# Mutating a minibinder against MobI(A/C)

The target is the conjugative transfer protein MobI(A/C) from an unclassified Salinisphaera, or possibly one domain of it.

Target sequence: MTNTPNNTLDNDALHEVIQTIDKSLDDCFEQAKQLAQEFTDFRLLSLNDRPTMDMLWLMLYVNRRPDGTIYIYWRRARNSYVRDGAKRVISDHLPKPRSGPYRPSTLKSHSPPWSHETVLDTEVKAQHIRESAAALNTARRALLAVTPDLSHEDSED

Starting binder sequence: EEEEEEEEEREERMFRRLSRLYDQLLPLIRRFSAEGLPGNEPIIEALQLARRQVAKVLARYAFFFFR

All structures and outcomes here are computed rather than measured, so real binding may differ.

## V57A

V57A, in the binder's second helix, is predicted to destabilize the complex severely. The valine packs against target S132 and L136, whereas the alanine candidate cannot be placed with confidence. Removing two methyl groups probably leaves this patch underfilled. The starting sequence remains the working design.

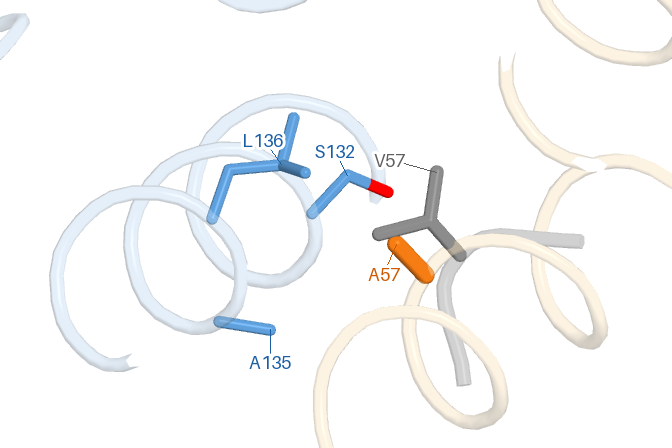
V57A beside target S132, A135 and L136, with the old side chain in gray, the new one in orange and target residues in blue. The close-ups each come from a single predicted structure, whose polar contacts are dashed; the text counts only contacts that most of the models share.

## A50W

A50W scores far below the working design and is dropped. A50, also in the second helix, rests against target A139 and L143. The tryptophan candidate has no reliable binding mode, plausibly because a bulky indole cannot fit where a methyl group lets the helices approach closely.

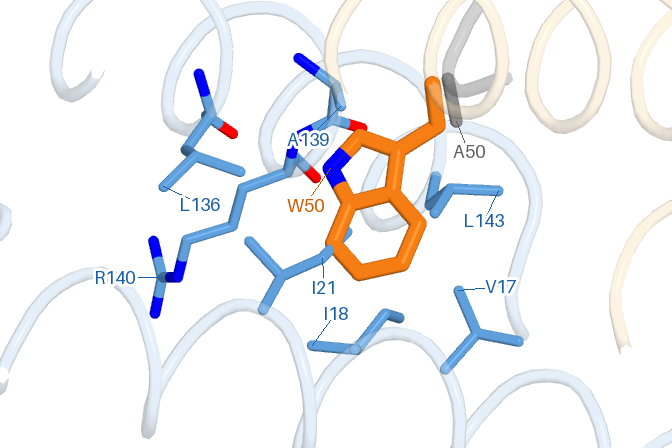
A50W laid onto the earlier design's pose, near target V17, I18, I21, L136, A139, R140 and L143.

## L25R

L25R, in the binder's first helix, is expected to hurt binding, so leucine stays. L25 makes a nonpolar contact with target V17, and with arginine the binder's position becomes uncertain. A long, charged side chain is likely a poor partner for the valine.

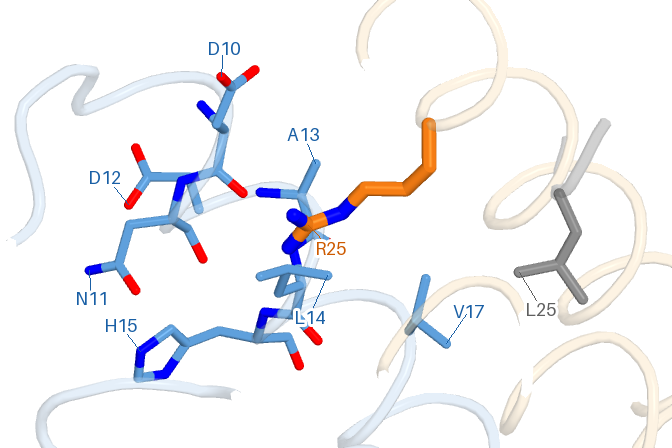
L25R laid onto the earlier design's pose, near target D10, N11, D12, A13, L14, H15 and V17.

## L28N

L28N is predicted to destabilize the complex greatly and is not kept. One turn beyond L25, L28 covers target A13. No dependable pose emerges with asparagine, whose polar amide probably cannot replace that hydrophobic contact and is also less favorable in a helix.

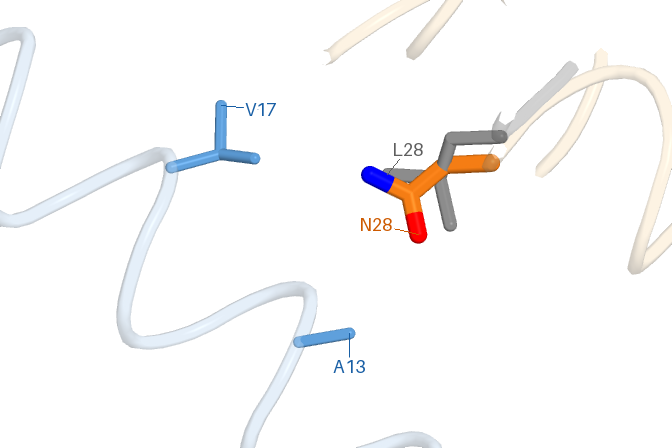
L28N with target A13 and V17.

## V57L

With V57L, the candidate scores far below the working design. Valine's fit against target S132 and L136 gives way to an unresolved binding mode, although leucine is also hydrophobic. Taken with V57A, this suggests a site that selects for size and shape, so valine stays.

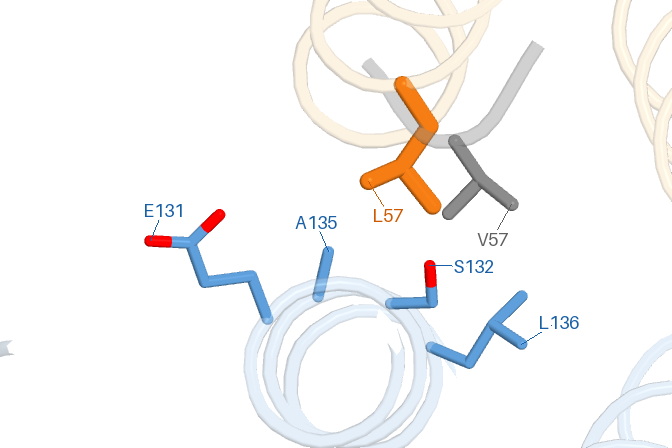
V57L with target E131, S132, A135 and L136.

## P42W

P42W is expected to hurt and is set aside. P42 lies early in the second helix and only grazes target V146, and the tryptophan candidate docks ambiguously. So light a contact does not explain the loss. Proline may help define the start of the helix, or the indole may simply lack room.

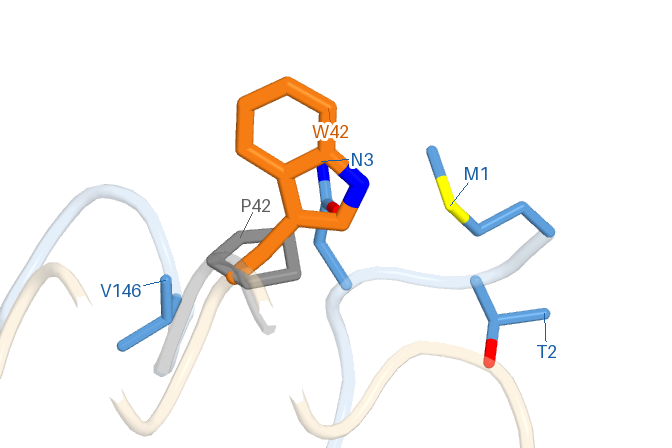
P42W with target M1, T2, N3 and V146.

## L18I

L18I scores below the working design and is not carried forward. L18, in the first helix, packs against target S24, while isoleucine only brushes S24 and L136.

Neighboring contacts shift too. Binder R17 gains packing with target S24, and binder L21 with target I21. However, binder M14, L25 and A46 lose their contacts with target C28, V17 and L143, respectively. Branching closer to the backbone seems to unsettle the fit of both helices.

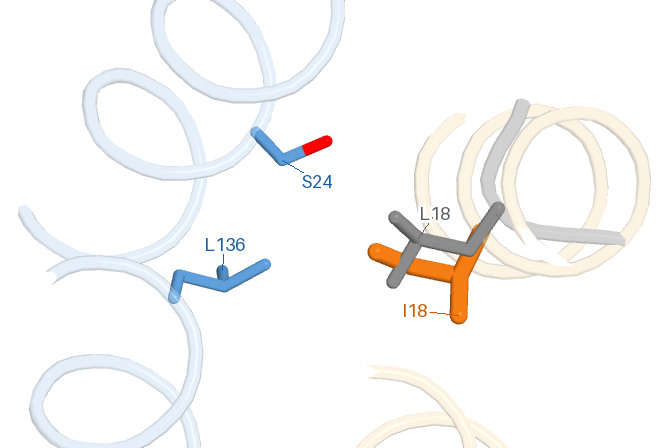
L18I with target S24 and L136.

## A46E

The model predicts that A46E destabilizes the complex, so alanine is retained. A46, in the second helix, nestles against target A142, L143 and V146. With glutamate there is no trustworthy pose. The side chain is probably too large for this nonpolar site, and burying its charge would add to the cost.

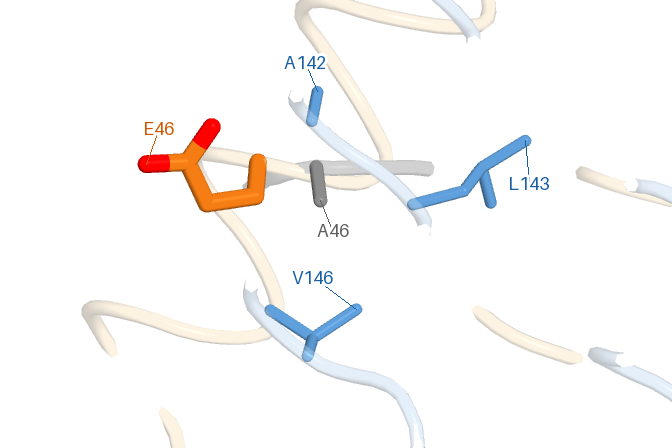
A46E with target A142, L143 and V146.

## A46L

A46L is expected to hurt badly and is also dropped. Leucine matches the hydrophobic character of alanine's partners, target A142, L143 and V146, yet the model cannot settle on a placement. Since both charged and nonpolar replacements do worse, limited space is the likelier common cause.

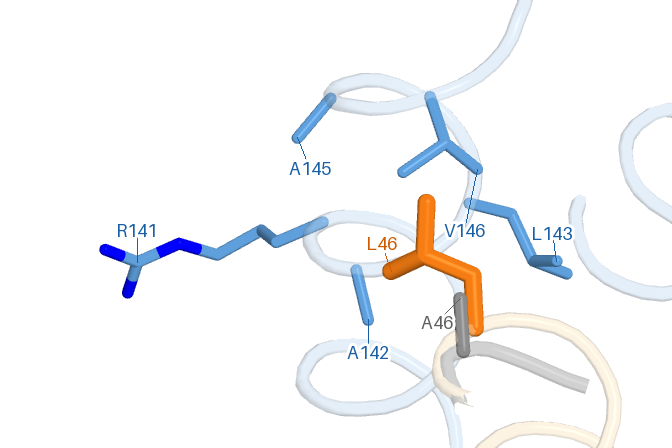
A46L laid onto the earlier design's pose, near target R141, A142, L143, A145 and V146.

## L28D

L28D scores below the working design, which keeps its leucine. As with asparagine, the packing on target A13 is replaced by an uncertain pose. Both substitutions are short and polar, which suggests that the loss of leucine's nonpolar bulk matters more than the added charge.

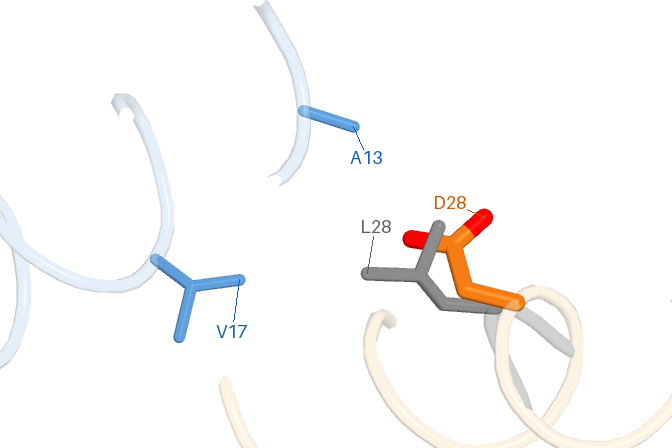
L28D laid onto the earlier design's pose, near target A13 and V17.

## E11S

E11S, in the first helix, scores about level with the working design and is not adopted. E11 makes only glancing contact with target Q31. Serine forms a hydrogen bond to that glutamine, and binder Y61 gains packing against it as well. The new bond brings no clear predicted benefit, perhaps because it replaces similar bonds to water.

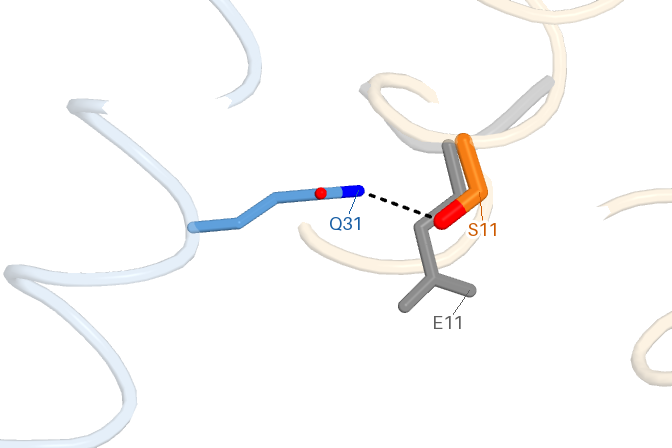
E11S with target Q31.

## A46R

A46R is predicted to be strongly destabilizing and is discarded. Alanine's close fit with target A142, L143 and V146 is again exchanged for an ill-defined pose. Acidic, hydrophobic and basic replacements all score lower, and all are larger than alanine, which reinforces the case for a tight site.

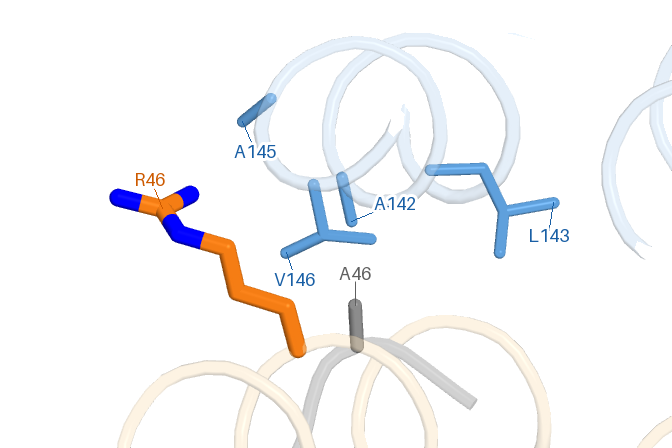
A46R with target A142, L143, A145 and V146.

## M14H

M14H is expected to hurt, leaving the working design unchanged. M14, in the first helix, lies against target D27 and C28, but the histidine candidate finds no convincing placement. Flexible, nonpolar methionine may follow this surface in a way that a rigid, polar ring cannot.

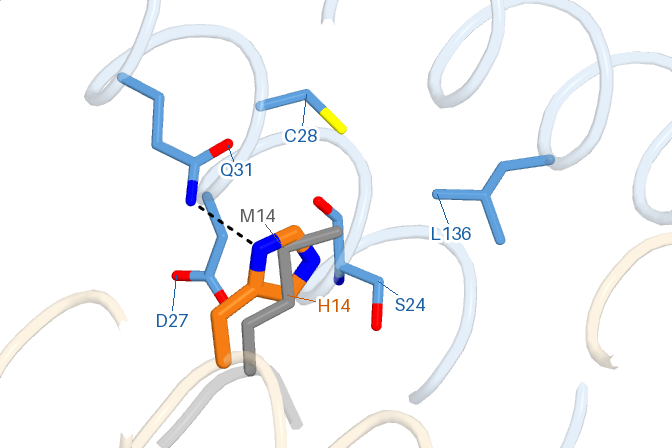
M14H with target S24, D27, C28, Q31 and L136.

## L21S

The L21S candidate scores below the working design and goes no further. L21 sits midway along the first helix, against target V17 and T20. With serine the binding mode is unclear, probably because a small hydroxyl side chain cannot supply the same packing.

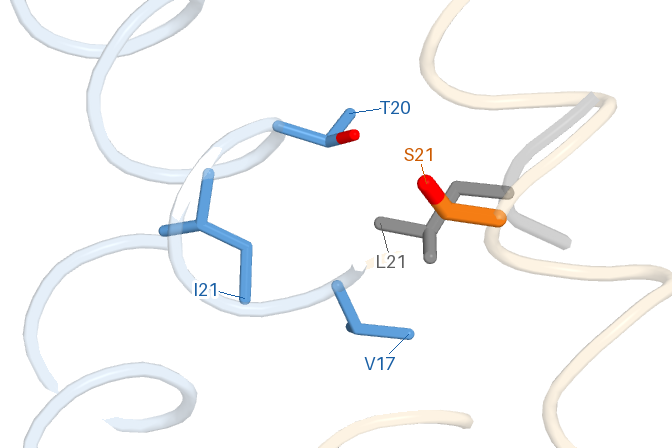
L21S with target V17, T20 and I21.

## R60A

R60A is expected to help, and this candidate becomes the working design. R60, late in the second helix, packs against target H128 and E131 and forms a salt bridge with E131. Alanine gives up the bridge and only skims H128.

The lost contacts do not explain the gain. Arginine may be costly to immobilize or partly bury here, enough to outweigh its charge pairing.

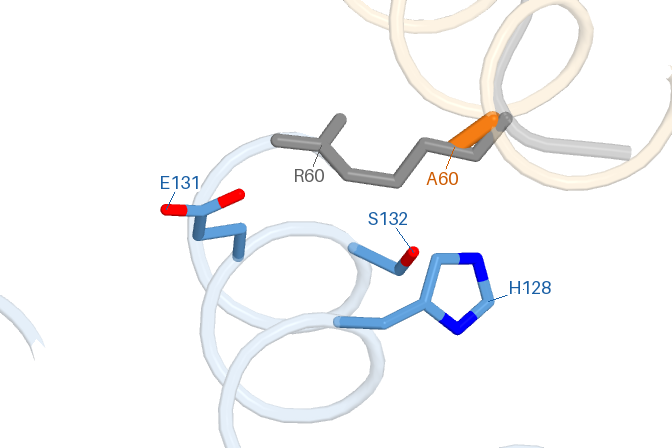
R60A with target H128, E131 and S132.

## E9R

E9R scores above the working design and is carried forward alongside R60A. Neither glutamate nor arginine at this first-helix position touches the target consistently, so direct contacts offer no explanation. The mutation falls at the end of a run of glutamates, where a positive charge might ease repulsion within the binder and steady the helix.

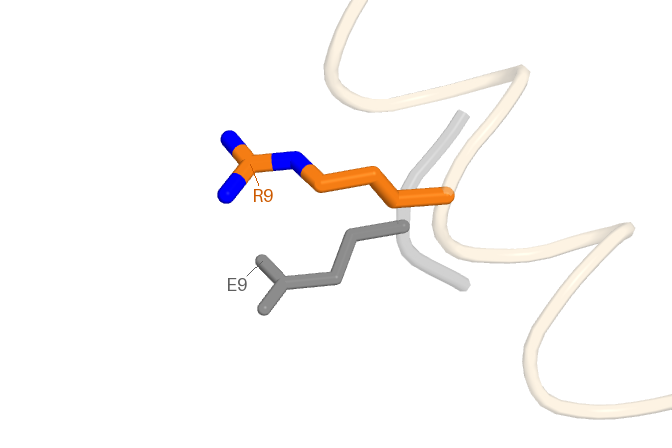
E9R, with no target residue close enough to be drawn.

## L21I

L21I is predicted to destabilize the complex sharply, so the working design stays E9R/R60A. Leucine packs on target V17 and T20, whereas its isomer yields no credible pose. Together with L21S, this suggests that the position needs leucine's reach and shape as well as its hydrophobicity.

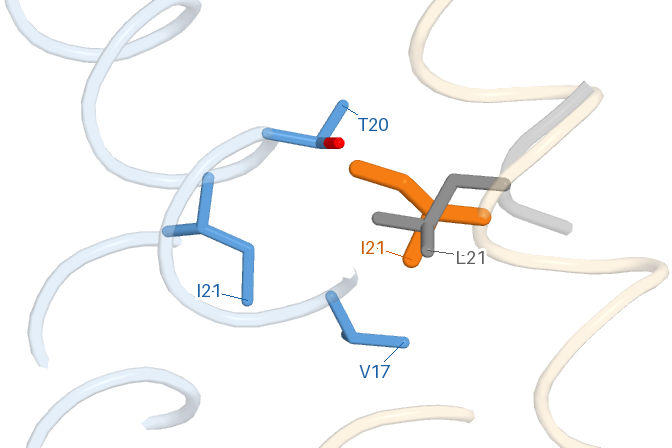
L21I with target V17, T20 and I21.

## V57G

V57G falls far below the working design in score and is rejected. Glycine removes the side chain that meets target S132 and L136, and the binder's placement becomes unreliable. It may also loosen the helix, but a poor fit to the site would account for all three substitutions at this position.

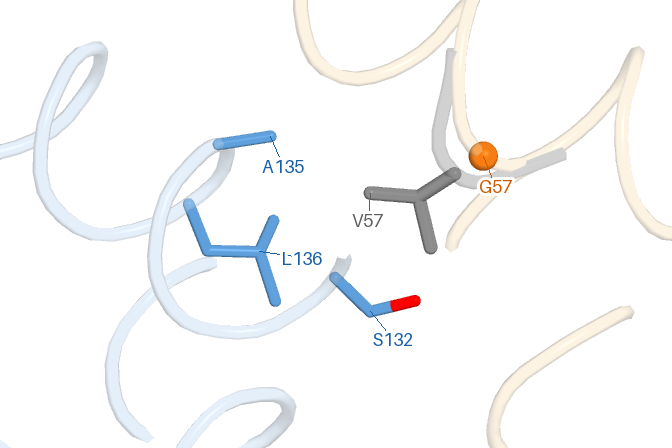
V57G laid onto the earlier design's pose, near target S132, A135 and L136.

## A60I

A60I is predicted to stabilize the complex and joins E9R in the working design. In the E9R background, A60 has no persistent target contact. Isoleucine packs against target H128 and E131, and binder F64 gains packing with target K125.

A compact hydrophobic side chain appears to cover the histidine ring and the glutamate's carbon chain without arginine's flexibility or charge. That would fit the progression from arginine through alanine to isoleucine.

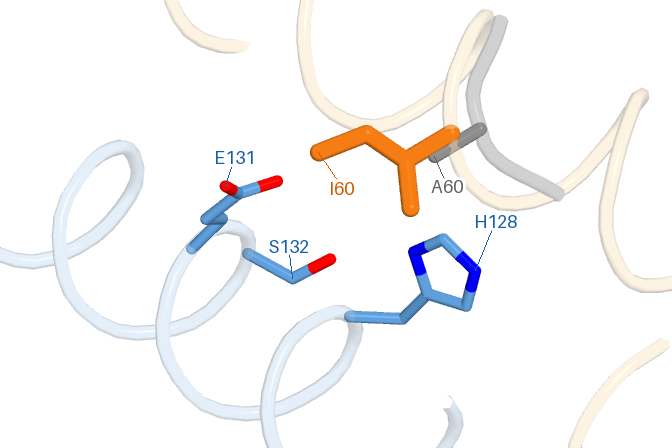
A60I with target H128, E131 and S132.

## The resulting design

The best design overall is E9R/R60I relative to the start. It scores far above the starting binder, and its interface is predicted with confidence.

Final binder sequence: EEEEEEEERREERMFRRLSRLYDQLLPLIRRFSAEGLPGNEPIIEALQLARRQVAKVLAIYAFFFFR

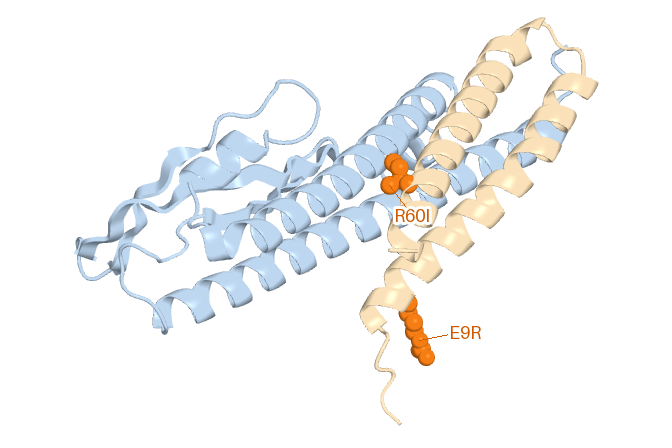
The whole final complex, with the target in pale blue, the binder in pale orange and the side chains that differ from the start as orange spheres.

## What the predictions favor against MobI(A/C)

The predictions favor two helices with closely fitted nonpolar faces. On the binder's first helix, M14, L18, L21, L25 and L28 follow the target from C28 back to A13. Keep methionine at 14 and leucine at the others. Every polar replacement tried along this stripe scores lower, as does isoleucine at 18 or 21.

On the second helix, the model prefers small side chains at A46 and A50, facing target A139, A142, L143 and V146, so avoid adding bulk there. Valine is favored at 57, against target S132 and L136, over both smaller and larger alternatives. Proline is preferred to tryptophan at 42. Binder I43, L47 and F32 also pack around target L14, though these positions are untested.

The predicted gains lie outside this core: isoleucine at 60 against target H128 and E131, and arginine at 9, which has no steady target contact. Polar contacts need individual judgment. The final model retains salt bridges from binder R17 to target D27 and from binder R31 to target D10, both untested. Yet the bridge to target E131 is dispensable, and a new hydrogen bond to target Q31 brings no clear gain. Overall, the predictions favor preserving the exact shape of the core and improving packing at its edge.